# Substitutions in a minibinder against a Streptomyces acyl carrier protein

The target is a Streptomyces acyl carrier protein, possibly one domain of a longer chain.

Target sequence: MAVFDPSALLALPHDVSVLRALDVGVRAQILESRLCRTLGRALGVPPAHRIPADRPLRVLGVDSLLALHLKQQLERALRVRTVAHDQLREATLAQLAALLAEEVARPQEAAAAGVAGR

The site is largely helical and centres on target residues D63 to R89, where the leucines L65, L66 and L68 lie near the basic K71, R76 and R81. The 66-residue binder meets it mainly through helices 3 and 4.

Starting binder sequence: MISFEEFLGRKFPDNEKAYKKILKNFKDFLAKNDIDSFAFFLDDLWEEEIIDDELIDFFYRYVRSR

All structures and effects on binding described here come from computational prediction, not from measurement. Each design is made from, and compared with, the best one so far, called the template. Substitutions are always in the binder.

## Helix 3 and its neighbours

L42->F replaces a helix 3 leucine that rests against target L68. Predicted binding is greatly reduced. The model cannot place the variant reliably, perhaps because a rigid ring does not fit the space the leucine fills.

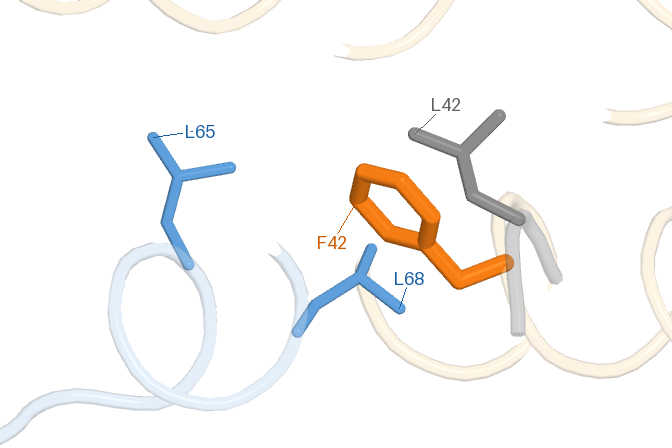
L42->F laid onto the template's pose near target L65 and L68, with the old side chain gray, the new one orange and target residues blue. In every panel, a dashed line is a polar contact in that particular model; the text follows the consensus of the predictions, so the two can differ.

D43->Q changes a helix 3 aspartate that touches target L68, forms a salt bridge with K71 and hydrogen-bonds to H85, including its backbone. The result is a predicted loss. Glutamine keeps the H85 bonds and reaches target A84, but a neutral amide cannot form the salt bridge, which probably accounts for the decline.

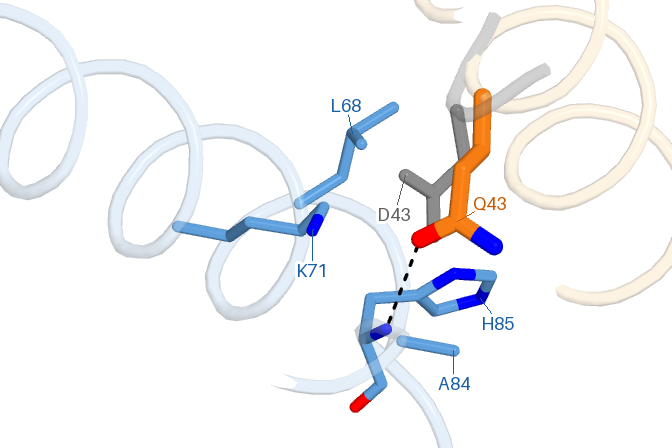
D43->Q with target L68, K71, A84 and H85.

D44->Q/W46->Y alters two helix 3 residues: D44 has no stable target contact, while W46 lies against target Q72 and hydrogen-bonds to E75. This design is less likely to bind, by the model. Tyrosine retains both interactions and adds target K71, and Q44 stays out of contact. The smaller ring or the lost charge could be responsible, but the contacts do not settle which.

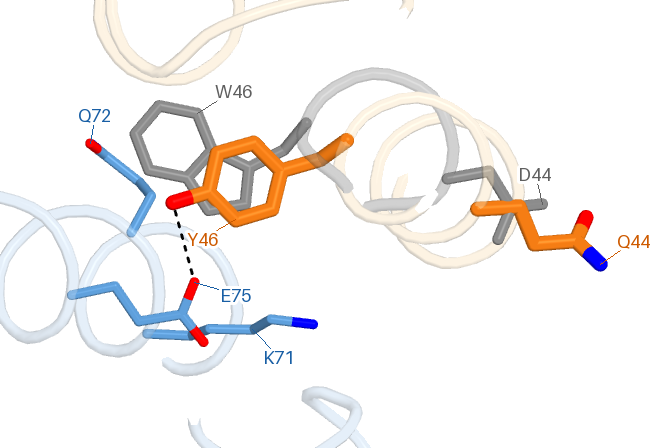
D44->Q/W46->Y with target K71, Q72 and E75.

D43->E/Y60->T lengthens the acid that pairs with target K71 and removes a helix 4 tyrosine covering target V3, L65, L66 and H69. Predicted binding is improved, and this design becomes the template. E43 preserves the salt bridge and the H85 bonds and adds target A84, although it approaches the like-charged D86. T60 touches target V3 and hydrogen-bonds to H69, while binder I35 now meets target D63 and L65. Longer reach at 43 or less bulk at 60 may help, but neither substitution is tested alone.

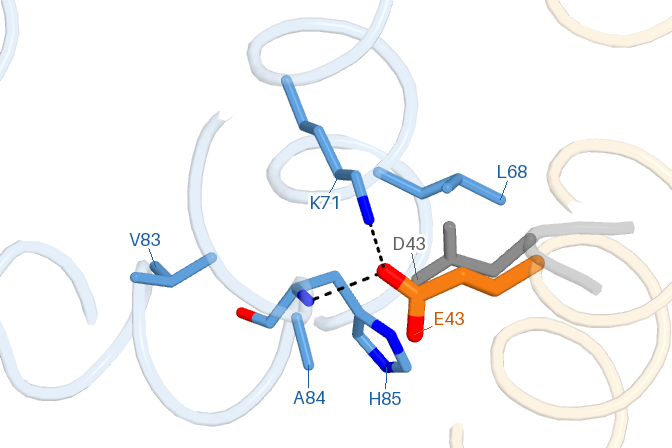
D43->E with target L68, K71, V83, A84 and H85.

E43->N puts a short amide in place of the glutamate linking target K71 and H85. The predicted loss is large, and no dependable binding mode remains. Asparagine gives up both charge and length, so it may be unable to engage the two partners together.

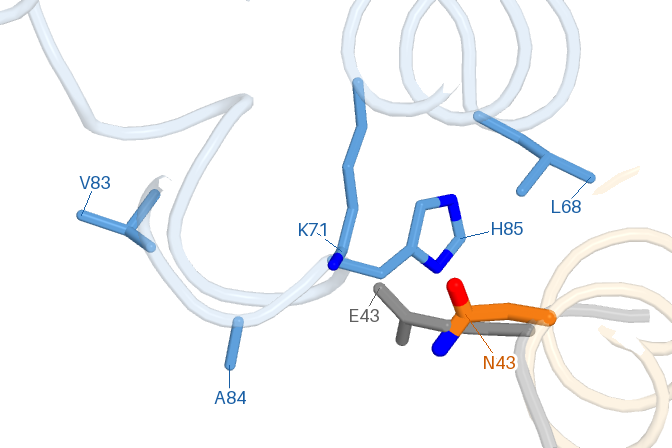
E43->N with target L68, K71, V83, A84 and H85.

## The polar contacts of helix 4

D53->Q/R64->K changes two helix 4 residues. D53 touches target Q72 and forms a salt bridge with R76; R64, in this template, hydrogen-bonds to the backbone of target A42. The pair is expected to reduce affinity sharply. Q53 makes only a neutral hydrogen bond to target R76, and K64 has no lasting contact. Either change could contribute.

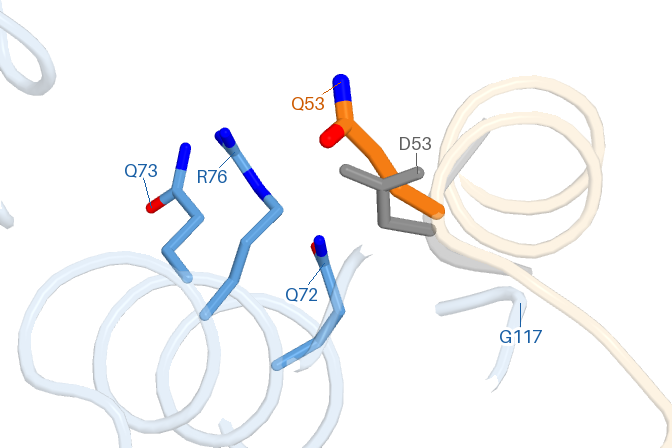
D53->Q with target Q72, Q73, R76 and G117.

R64->W changes only the arginine bonded to the target A42 backbone. Predicted binding is reduced. Tryptophan settles against target A2 and L66, but the backbone bond disappears, as do binder D57's contacts with target A2, V3 and H69. Arginine's far-reaching hydrogen-bond donors may suit this edge better than added nonpolar surface.

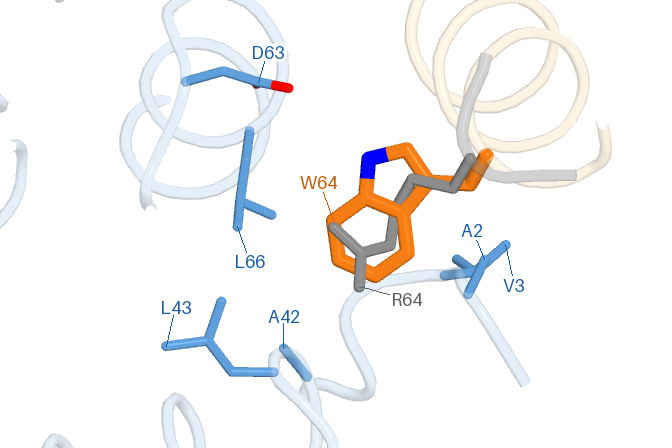
R64->W with target A2, V3, A42, L43, D63 and L66.

## Helix 3 and the following loop

E47->F/E49->S removes two acids. E47, in helix 3, pairs with target K71 while lying near the like-charged E75; E49, in the loop, touches G114 and V115 of the target's tail. By the model, this design is far less likely to bind. F47 contacts only target G117, S49 has no regular partner, and binder L42 leaves target L68. Losing an acid beside K71 is a plausible cause, though the two effects cannot be separated.

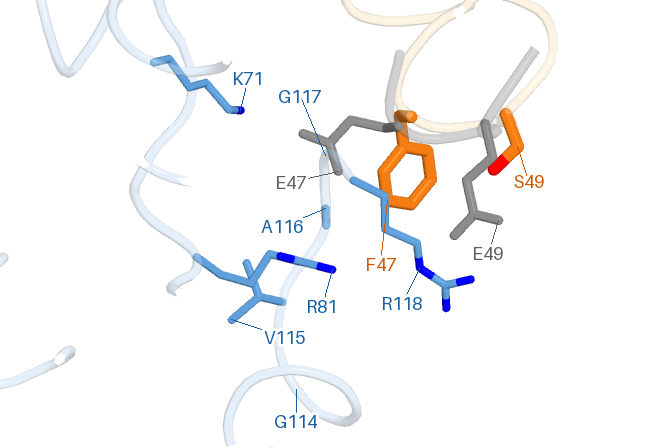
E47->F/E49->S with target K71, R81 and G114 through R118.

E43->S shrinks the glutamate that contacts target L68, K71, A84 and H85. Predicted binding is severely reduced, with no reliable placement on the target. Serine is short and neutral, like asparagine. The series suggests that charge matters here and that, without it, a long side chain such as glutamine is better tolerated than a short one.

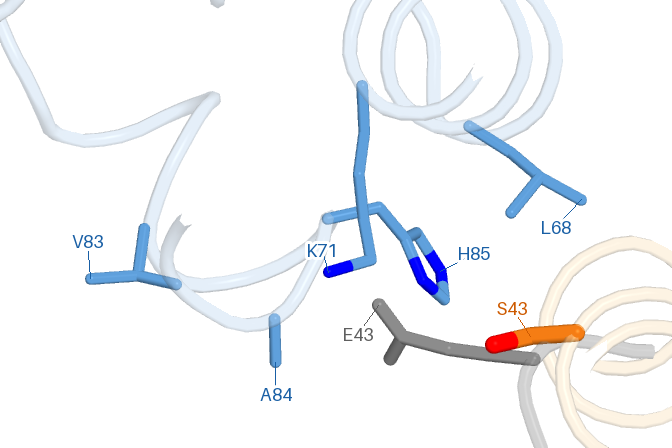
E43->S with target L68, K71, V83, A84 and H85.

E49->F alters only the loop glutamate beside target G114 and V115. It is expected to reduce affinity. The ring touches target G114 and R118, while binder I35 loses target D63 and binder D57 loses target A2 and V3. The tail, rich in alanine and glycine, is probably too mobile to offer a ring a firm pocket.

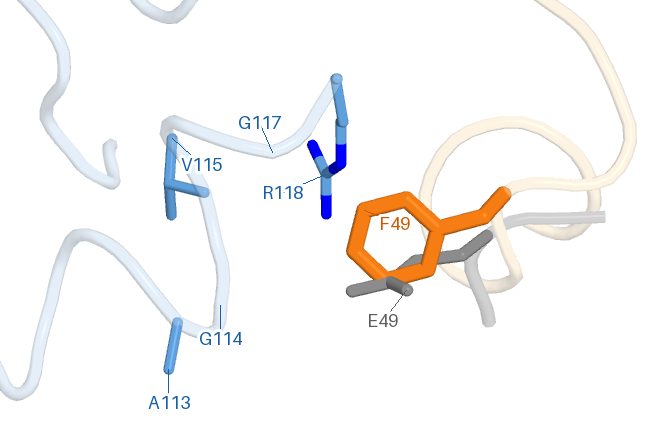
E49->F with target A113, G114, V115, G117 and R118.

## Helix 4 and the binder's body

I56->H replaces a helix 4 isoleucine nestled against target H69 and Q72. There is a large predicted loss, and the model finds no convincing complex. A flat, polar imidazole probably fits poorly where a branched hydrocarbon sits.

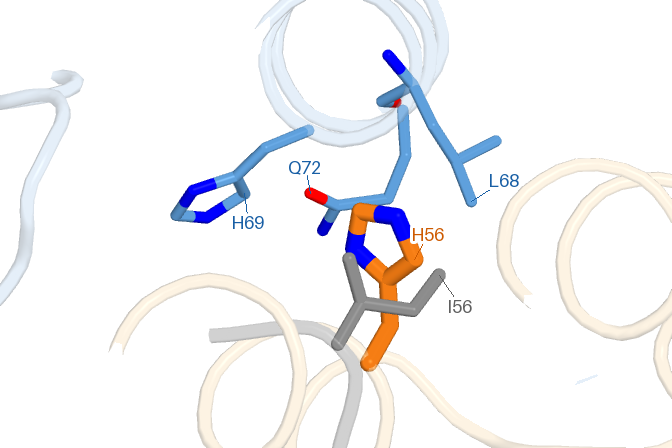
I56->H laid onto the template's pose near target L68, H69 and Q72.

F4->Y adds a hydroxyl to a helix 1 residue with no stable target contact. The result is a predicted gain, and Y4 joins E43 and T60 in the template. Y4 also stays clear of the target. Binder W46 now lies against target E75 and R76 and leaves R118, while binder D57 loses target A2 and V3. The contacts give no direct explanation, so the effect may act through the binder's own fold.

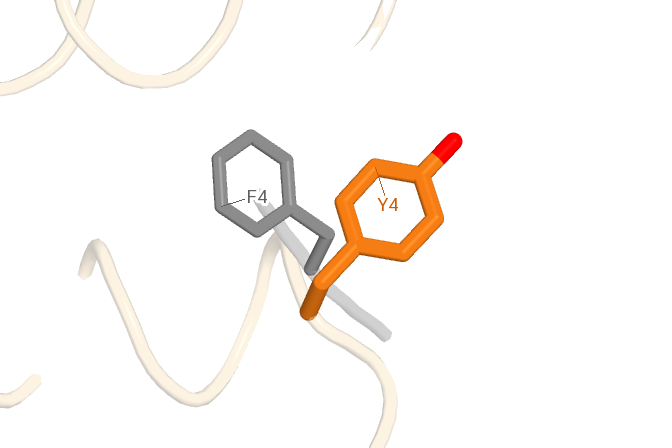
F4->Y, with no target residue near enough to be drawn.

T60->N exchanges the helix 4 threonine that rests on target H69 for an amide. Predicted binding is greatly reduced. The binder shifts position: N60 hydrogen-bonds to the backbone of target A21 and D23, and binder W46 loses target E75 and R76. Asparagine lacks the nonpolar surface of threonine or tyrosine, which may help hold this helix against H69.

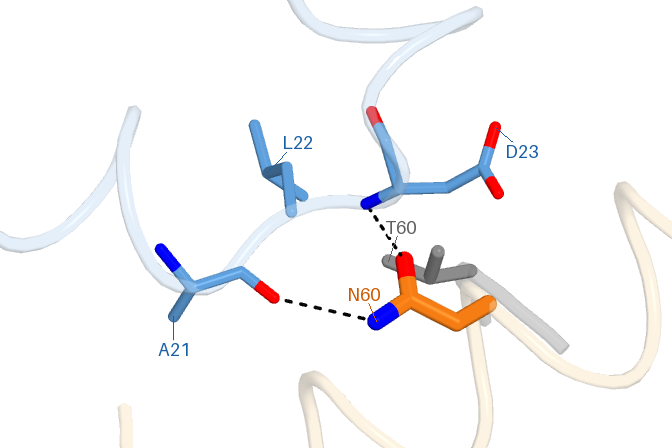
T60->N with target A21, L22 and D23, the template binder laid onto the new pose.

F59->L shrinks a helix 4 residue that only grazes target L65. The variant is much less likely to bind, by the model. L59 makes no persistent contact, and binder I56 loses target L68. So little direct contact hardly explains the effect; the ring may instead brace the binder's helices.

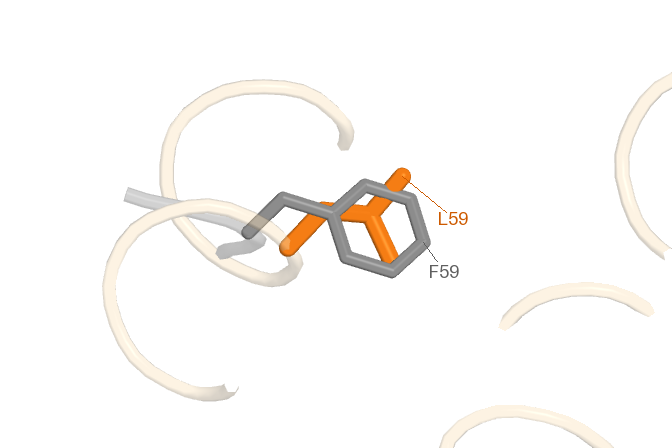
F59->L, with no target residue near enough to be drawn.

## The flanks of the leucine patch

D36->R reverses the charge of a helix 3 residue hydrogen-bonded to target S64. Predicted binding is essentially unchanged, and the template keeps D36. Arginine forms a salt bridge with target D86 instead, so one polar contact apparently compensates for the other.

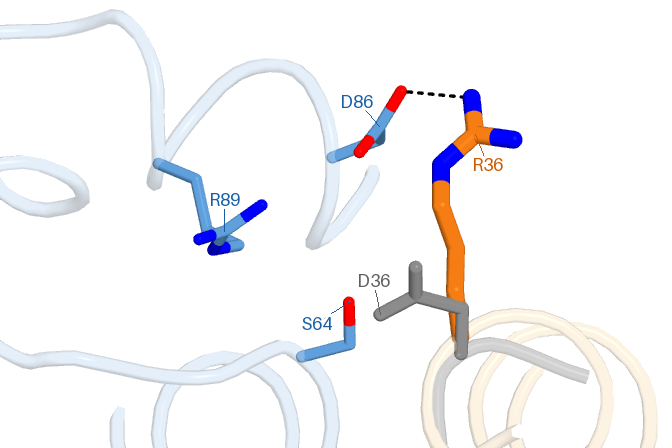
D36->R with target S64, D86 and R89.

I56->M replaces the isoleucine, which in this template touches target L68, H69 and Q72. The substitution is expected to reduce affinity. Methionine keeps target L68 and Q72 but misses H69, and binder D53 loses its contact with target Q72. Together with the histidine result, this suggests a preference for a compact, branched, nonpolar side chain.

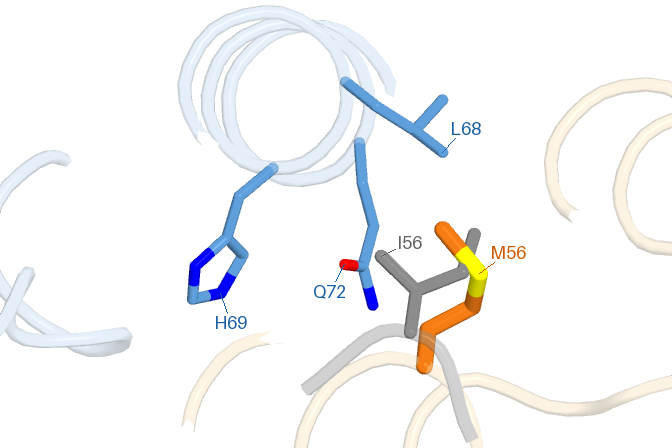
I56->M with target L68, H69 and Q72.

## The resulting interface

The best design carries F4->Y/D43->E/Y60->T. Its modelled interface is confident, and its predicted binding is greatly improved over the start.

Final binder sequence: MISYEEFLGRKFPDNEKAYKKILKNFKDFLAKNDIDSFAFFLEDLWEEEIIDDELIDFFTRYVRSR

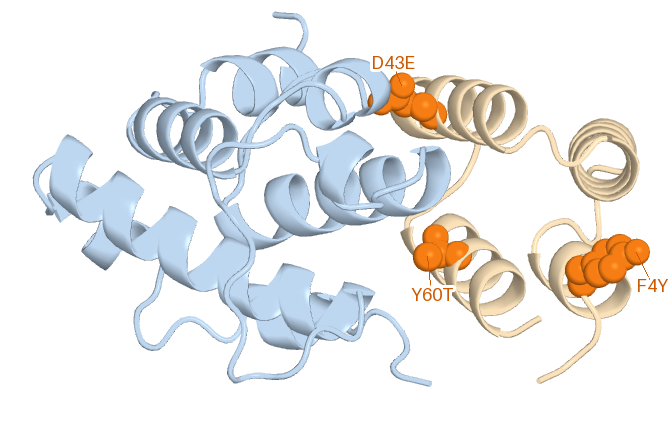
The final complex, with the target pale blue, the binder pale orange and side chains that differ from the start as orange spheres.

The predictions favor a binder that combines snug nonpolar packing with acids facing the target's basic residues. Position 43 is best supported: it calls for a carboxylate joining target K71 and H85, glutamate in the best design. Binder E47 pairs with target K71 and R81, and binder D53 with target R76, although these two acids are only changed alongside other residues.

Around target L68 and H69, the model prefers leucine at binder position 42, isoleucine at 56 and threonine at 60, the last introduced together with E43. Binder W46 covers target K71, Q72, E75 and R76, while binder I35 and V63 cover target L65. The predictions also favor keeping binder F59, R64 and Y4 despite little or no direct contact, and position 36 accepts aspartate or arginine.

The changes to avoid, by the model, are neutral residues at 43, especially short ones; larger aromatics at 42, 49 or 64; histidine or methionine at 56; leucine at 59; and asparagine at 60.